# Mutating a minibinder against the twitching motility protein PilT

The target was the twitching motility protein PilT from Bacillota.

Target sequence: MIKLIVGNKGTGKTKILIDMVNHSLETSGGNVVVLEKGAKLTFDLKHTARLIDVEHYKIDGYGMFYGFVAGLLACNYDITDLYVDSILKIGGRDFEALGKILDALNALAEENNTTLVFTVSADASELPESVKKYL

Starting binder sequence: GILDKLDKDVKKVYLYLSPKDKDKPKFYQVNSDDPEEIKKILEEKIKDFEKGPQAPLVVVDKNEKYKTIAN

In silico complex, binder last:
Amino acid sequence: MIKLIVGNKGTGKTKILIDMVNHSLETSGGNVVVLEKGAKLTFDLKHTARLIDVEHYKIDGYGMFYGFVAGLLACNYDITDLYVDSILKIGGRDFEALGKILDALNALAEENNTTLVFTVSADASELPESVKKYL
Amino acid sequence: GILDKLDKDVKKVYLYLSPKDKDKPKFYQVNSDDPEEIKKILEEKIKDFEKGPQAPLVVVDKNEKYKTIAN
Repeated sequence: MIKLIVGNKGTGKTKILIDMVNHSLETSGGNVVVLEKGAKLTFDLKHTARLIDVEHYKIDGYGMFYGFVAGLLACNYDITDLYVDSILKIGGRDFEALGKILDALNALAEENNTTLVFTVSADASELPESVKKYL
Repeated sequence: GILDKLDKDVKKVYLYLSPKDKDKPKFYQVNSDDPEEIKKILEEKIKDFEKGPQAPLVVVDKNEKYKTIAN
């Protein structure tokens, strides 16, 4: 299942994501993982969350990000929730490319029975239908 | 093996290797127009990992379609 947290910079998306992560840690029977670019969330998350900085793997672009998530889920089948902060910083503002990767990630999520949550720093009106369908 | 599952027209492969002892995984991108070169590089990376591994994961990106191959 894919969920999106959409809004322009300064609209509280990261706060919403942090609150969701901490709630998932209380309710999930499995592992909760958070992907970010840069070590920004270390002090805002409970220590039981697995926080991964994708810059350690020099991940850049949606294709490389898909490969990393596919590997992560295949090797860690106990992940129930995967949170991704600032997806546009990882893959850029090509929204058609974003729609394509969300389709691929949705297939992974269904296969692995995992919930994927993304923050997207954009106004919802900027998003094509290929992305809006996950709202 | 798992490498026999690669389509012959694949030009880009991501390799995620996770050790059983939960050490930091290794992640590689391999790009080539030559499928034999891709296999050779993947075999070298997997061989370096062979002494303690969880099964390697090979991820295939073909013509903007995303596919996953797992051990």

All structures and binding effects described here were predicted by computer, and none was measured.

## Tyrosine 14 to phenylalanine and phenylalanine 27 to leucine

This double mutant ranked far below the starting design. Binder Tyr14 had lain against target Gly63, Met64 and Gly67, hydrogen bonding to the Met64 backbone, while binder Phe27 had touched target Tyr57, Ile59, Met64, Gly67 and Phe68. The mutant could not be placed reliably, and either the missing hydroxyl or the missing ring may have been responsible.

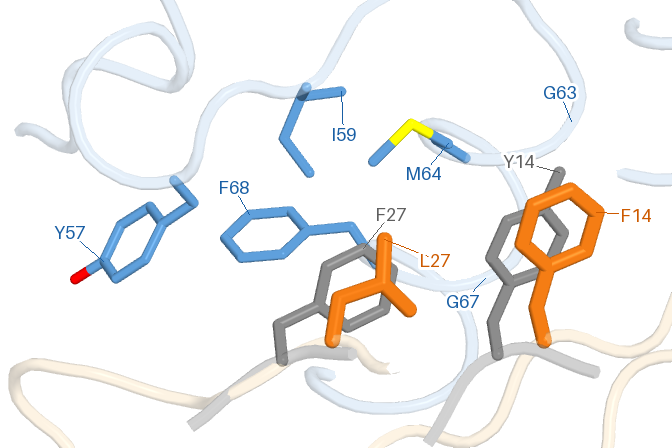
Tyrosine 14 to phenylalanine and phenylalanine 27 to leucine near target Met64 and Phe68, with old side chains gray, new ones orange and target residues blue. Here and below, any dashes link polar atoms that lie close in one sampled model; the text follows the consensus of the predictions, so the two can differ.

## Tyrosine 16 to leucine and tyrosine 66 to leucine

With these leucines, predicted affinity decreased sharply. Binder Tyr16 had covered target Phe68, Gly71, Leu72 and Cys75, and binder Tyr66 had met target Gly63, Tyr66 and Ile101. No dependable complex emerged, perhaps because leucine offers less flat surface than an aromatic ring.

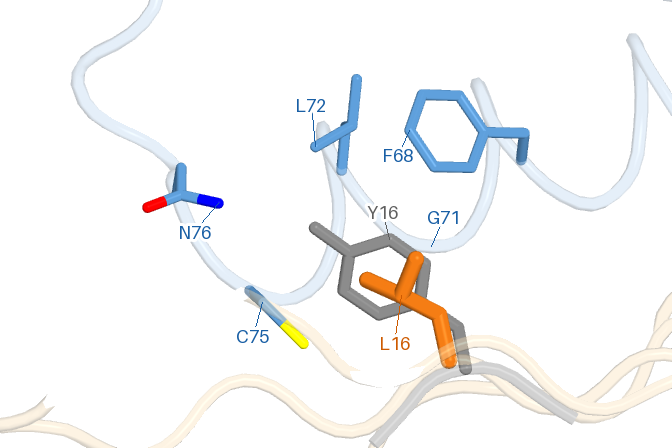
Tyrosine 16 to leucine near target Phe68, Leu72 and Cys75.

## Tyrosine 16 to phenylalanine and valine 59 to isoleucine

This pair was predicted to bind much worse. Binder position 16 lost only its hydroxyl, and binder Val59, on the third strand, had made no stable target contact. The mutant's placement was uncertain, and the contacts did not explain the loss.

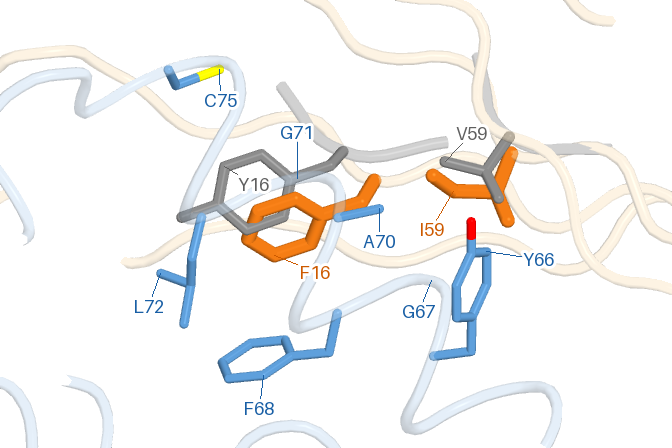
Tyrosine 16 to phenylalanine and valine 59 to isoleucine, with target Phe68 and Gly71.

## Alanine 70 to lysine

The lysine mutant ranked higher and became the best design so far. On the binder's fourth strand, Ala70 had made no lasting contact, whereas Lys70 formed a salt bridge with target Glu111. Its reach and positive charge probably suited that acidic neighbor.

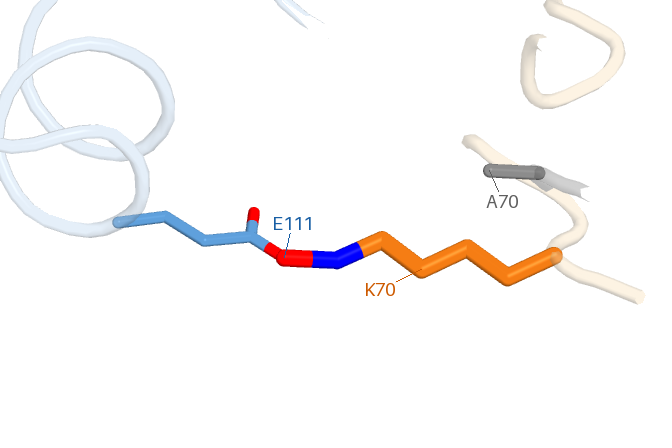
Alanine 70 to lysine beside target Glu111.

## Proline 56 to methionine

Methionine decreased predicted affinity relative to the Lys70 design. Binder Pro56 had rested on target Ala74, and Met56 met target Gly71 instead. Binder Gln54 replaced Pro53 against target Cys75, and the salt bridge disappeared, suggesting that the long side chain unsettled its surroundings.

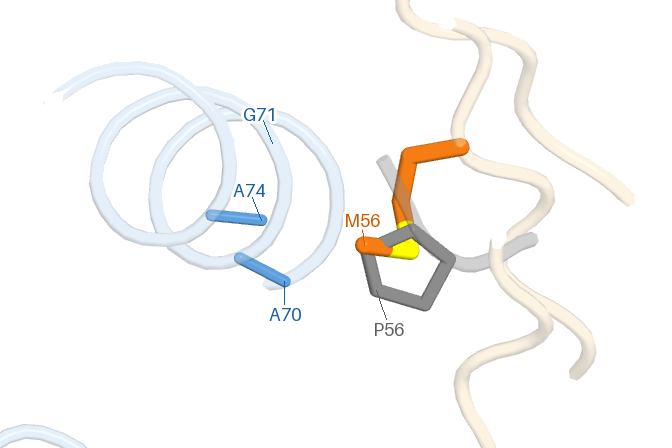
Proline 56 to methionine near target Gly71 and Ala74.

## Tyrosine 16 to phenylalanine and lysine 70 to glutamate

This combination was inferior by the score. Binder Phe16 kept the tyrosine's contacts, but Glu70 lost the salt bridge and binder Pro53 left target Cys75. Placing a negative charge near target Glu111 was a plausible cause, although that mutation was not tested alone.

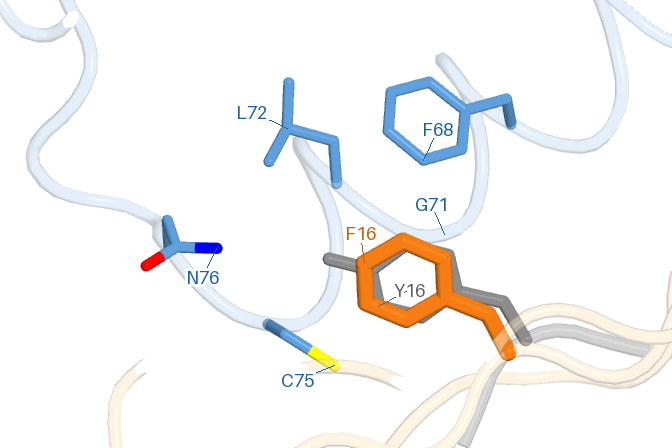
Tyrosine 16 to phenylalanine near target Phe68, Leu72 and Cys75.

## Tyrosine 14 to glutamine

Glutamine at binder position 14 ranked far lower. It can form hydrogen bonds, but its flexible chain may have substituted poorly for the ring lying over target Gly63, Met64 and Gly67. There was no trustworthy model of the complex to confirm this.

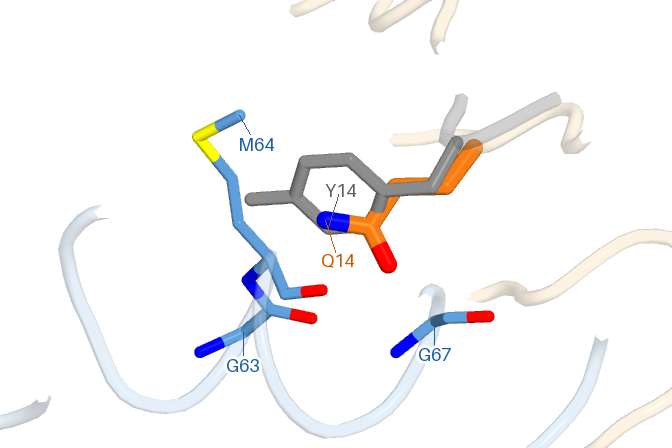
Tyrosine 14 to glutamine near target Gly63, Met64 and Gly67.

## Tyrosine 14 to phenylalanine and phenylalanine 27 to glutamate

Predicted affinity decreased greatly for this mutant, and its position on the target was unresolved. Besides removing the binder's Tyr14 hydroxyl, it put a charge where Phe27 had met the target's hydrophobic Ile59, Met64 and Phe68. Burying a carboxylate there would probably be costly.

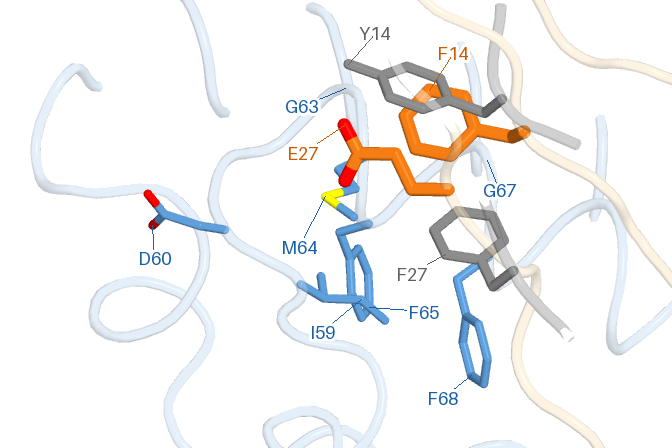
Tyrosine 14 to phenylalanine and phenylalanine 27 to glutamate, overlaid on the earlier design's pose near target Met64 and Phe68.

## Tyrosine 14 to leucine

The leucine mutant was predicted to bind worse. Binder Leu14 still touched target Met64 and Gly67, and binder Gln29 settled against Met64, but the Gly63 contact and the backbone hydrogen bond were gone. Leucine apparently did only part of tyrosine's job.

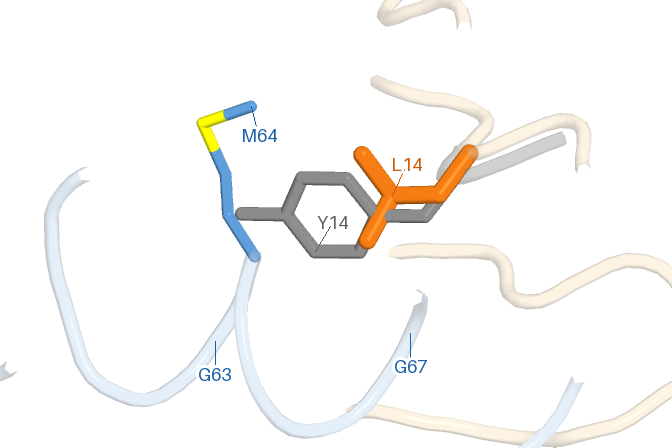
Tyrosine 14 to leucine near target Gly63, Met64 and Gly67.

## Lysine 70 to glutamine

This mutation left the binder far inferior by the score, with no convincing bound arrangement. Neutral glutamine cannot form a salt bridge with target Glu111. That hardly explained the size of the drop, however, since the starting alanine had formed none either.

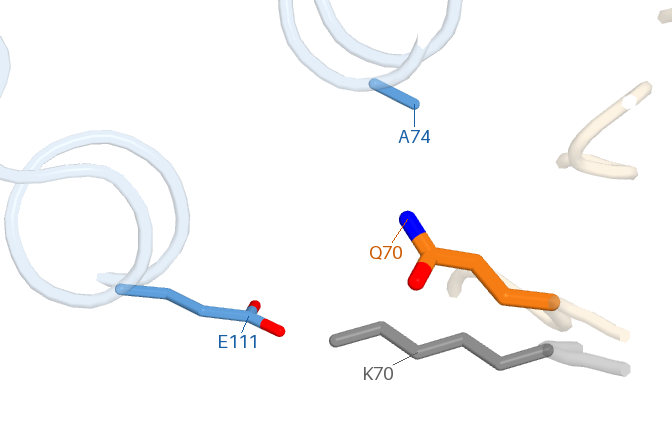
Lysine 70 to glutamine near target Ala74 and Glu111.

## Leucine 17 to proline and glutamine 29 to valine

Together these mutations ranked much lower. Binder Leu17 had no persistent target contact, and Gln29 only grazed target Met64. Proline lacks the amide hydrogen used to pair strands, so damage to the binder's sheet might explain why no reliable complex was found.

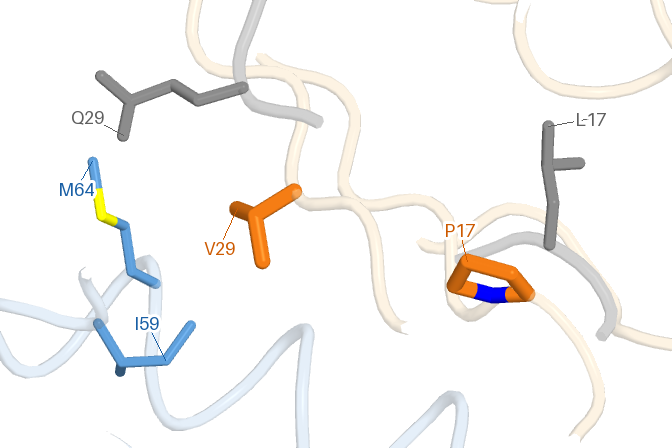
Leucine 17 to proline and glutamine 29 to valine, with target Ile59 and Met64.

## Alanine 55 to valine

With valine here, the binder was predicted to bind far worse. Its Ala55 had brushed target Gly71, Ala74 and Cys75. A branched side chain may have lacked room so near the target helix, though the mutant's placement was too uncertain to tell.

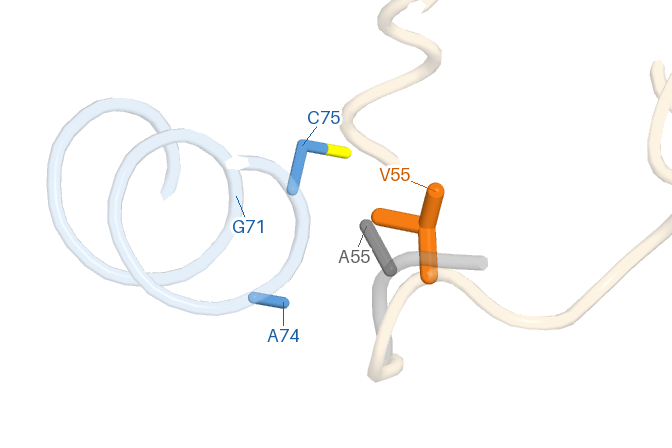
Alanine 55 to valine near target Gly71, Ala74 and Cys75.

## Tyrosine 16 to leucine and proline 56 to isoleucine

This pair brought a large decrease in predicted affinity, and no clear binding mode. The binder lost its ring over target Phe68, Gly71, Leu72 and Cys75, and its residue facing target Ala74 grew bulkier. Both Leu16 mutants had now fared badly, but neither isolated that mutation.

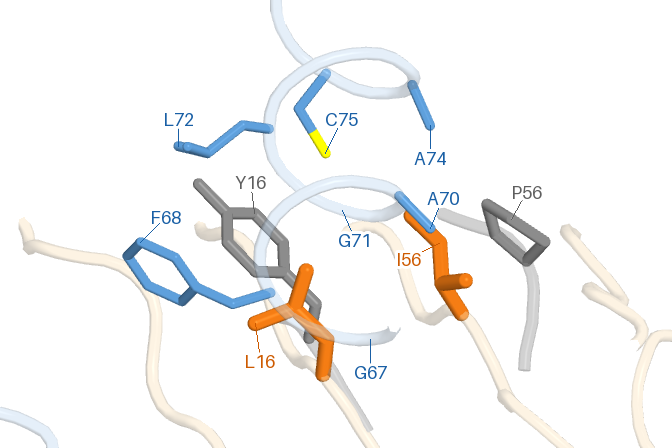
Tyrosine 16 to leucine and proline 56 to isoleucine near target Gly71 and Ala74.

## Phenylalanine 27 to proline and glutamine 29 to valine

The mutant ranked far lower and could not be positioned with confidence. Both mutations lay in the binder's second strand. Proline removed the ring that had spanned target Tyr57, Ile59, Met64, Gly67 and Phe68, and may also have distorted the strand.

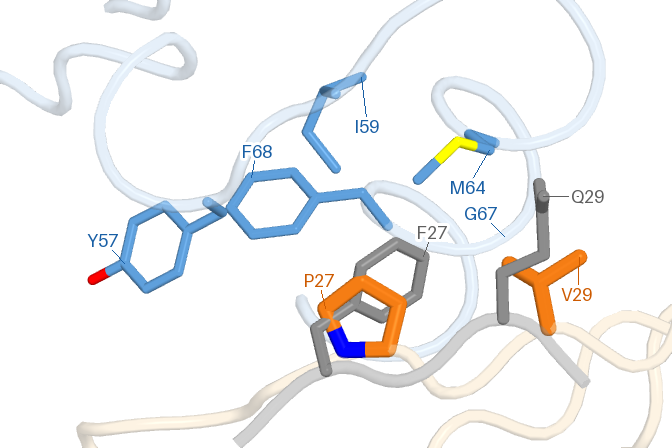
Phenylalanine 27 to proline and glutamine 29 to valine near target Tyr57 and Met64.

## Tyrosine 14 to serine and lysine 70 to arginine

This mutant was superior by the score and became the best design so far. Binder Ser14 only skimmed target Met64 and Gly67, and Arg70 lay against target Ala74 instead of bridging to Glu111. The binder shifted, bringing its Gln29 onto target Met64 and its Tyr66 onto target Ala104, while its Pro53 left target Cys75. The new fit may have outweighed the lost ring, but neither mutation could be credited alone.

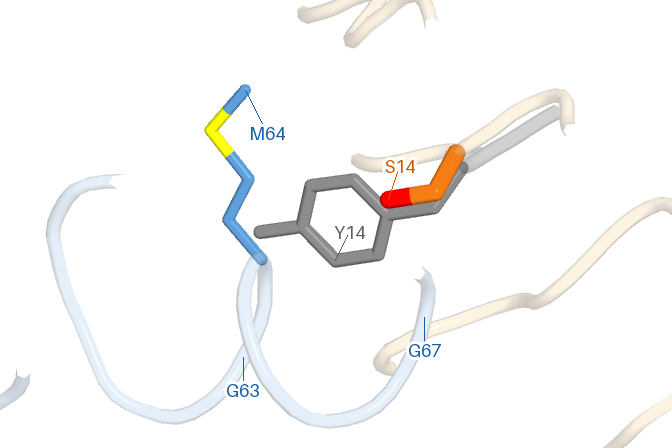
Tyrosine 14 to serine near target Gly63, Met64 and Gly67.

## Serine 14 to tyrosine and proline 56 to valine

Predicted affinity increased, and both mutations were carried forward alongside Arg70. Binder Tyr14 recovered its packing and its hydrogen bond to the target's Met64 backbone. Binder Pro56 had lost steady contact in the shifted design, whereas Val56 touched target Gly71 and Ala74, and binder Gln54 reached target Cys75. Compact valine plausibly suited those small helix residues, though its share of the gain was unknown.

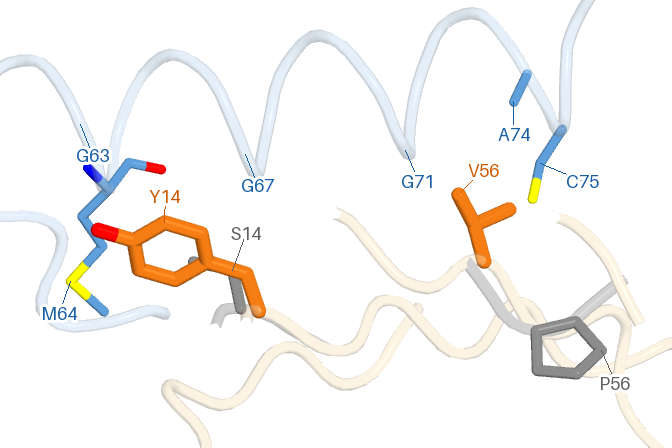
Serine 14 to tyrosine and proline 56 to valine near target Met64, Gly71 and Ala74.

## Asparagine 31 to aspartate

The aspartate mutant was predicted to bind better and became the best design so far. Neither residue at this second-strand position held a target contact, but binder Tyr14 gained a hydrogen bond to the target's Gly63 backbone. The effect was presumably indirect.

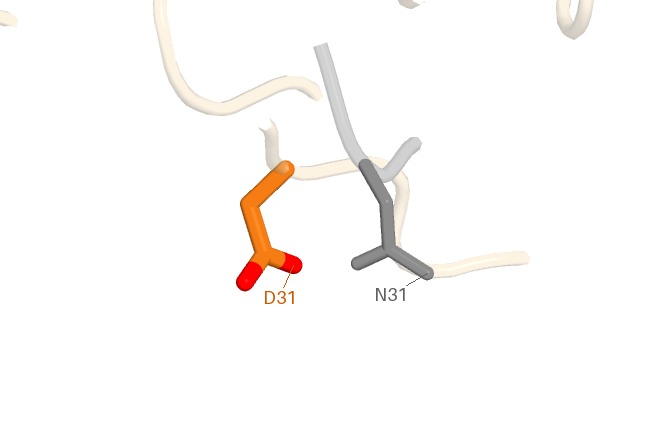
Asparagine 31 to aspartate, with no target residue close enough to draw.

## Glutamine 54 to tyrosine

Tyrosine here ranked far below the Asp31 design. Binder Tyr54 touched target Cys75, as glutamine had, while binder Tyr14 lost its hydrogen bond to target Gly63. The bulkier ring found no new partner and may have nudged the binder out of its fit.

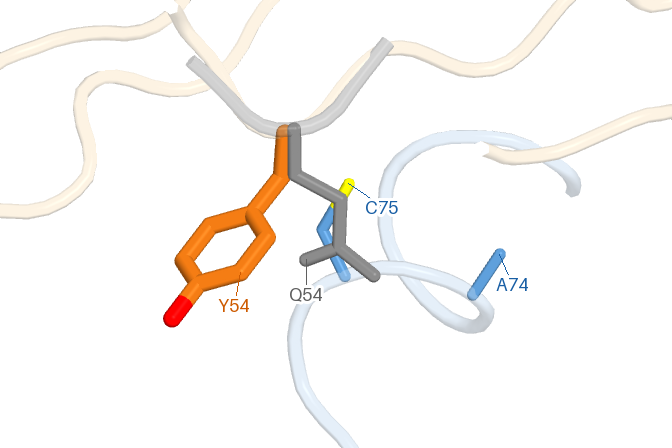
Glutamine 54 to tyrosine near target Ala74 and Cys75.

## Valine 58 to leucine

Leucine sharply decreased predicted affinity. Binder Val58 had rested on target Tyr66 and Gly67, whereas Leu58 met target Gly67 and Ala70. Binder Tyr14 lost its hydrogen bond to target Gly63 and its contact with Gly67, and binder Tyr66 left target Ala104. The longer side chain probably pushed the sheet away from the helix.

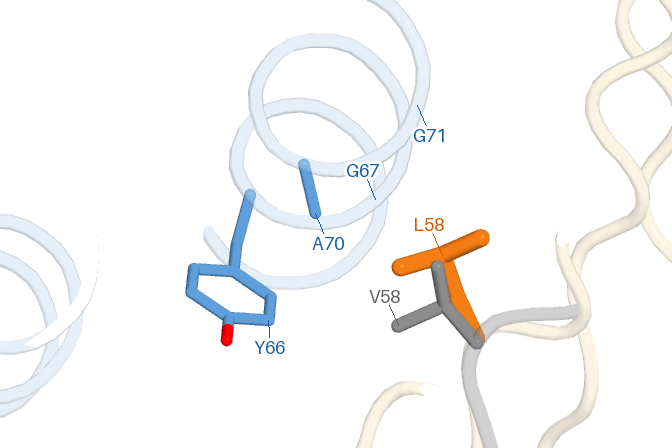
Valine 58 to leucine near target Tyr66, Gly67 and Ala70.

## The best design and what PilT wants from a binder

The best design overall carried proline 56 to valine, alanine 70 to arginine and asparagine 31 to aspartate. It ranked far higher than the start, with a confidently predicted interface.

Final binder sequence: GILDKLDKDVKKVYLYLSPKDKDKPKFYQVDSDDPEEIKKILEEKIKDFEKGPQAVLVVVDKNEKYKTIRN

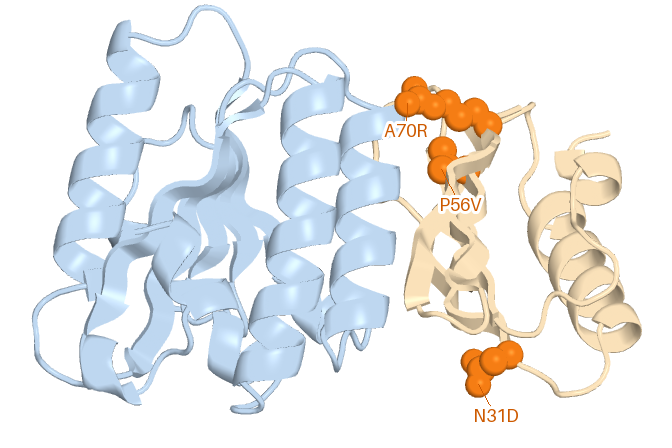
The final complex, with the target pale blue, the binder pale orange and side chains that differ from the start as orange spheres.

The predictions favored a sheet laid closely over the target helix bearing Gly63, Gly67 and Gly71. Aromatic binder residues carried the interface: Tyr14 hydrogen bonded to the target backbone at Gly63 and Met64, Tyr16 covered target Phe68 and Leu72, Phe27 met the patch around target Ile59, and Tyr66 reached target Ile101 and Ala104. Of these, only position 14 was mutated alone, and tyrosine outranked leucine and glutamine there, although serine was tolerated alongside Arg70.

On the binder's third strand, the predictions preferred compact side chains: Ala55, Val56 and Val58. They also favored a long, positively charged residue at binder position 70 and aspartate at 31. They argued against extra bulk at 54, 55 and 58, methionine at 56, and glutamine at 70. Less certainly, because the evidence came from double mutants, they disfavored glutamate at 70, proline at 17 or 27, and removing the rings at 16, 27 and 66.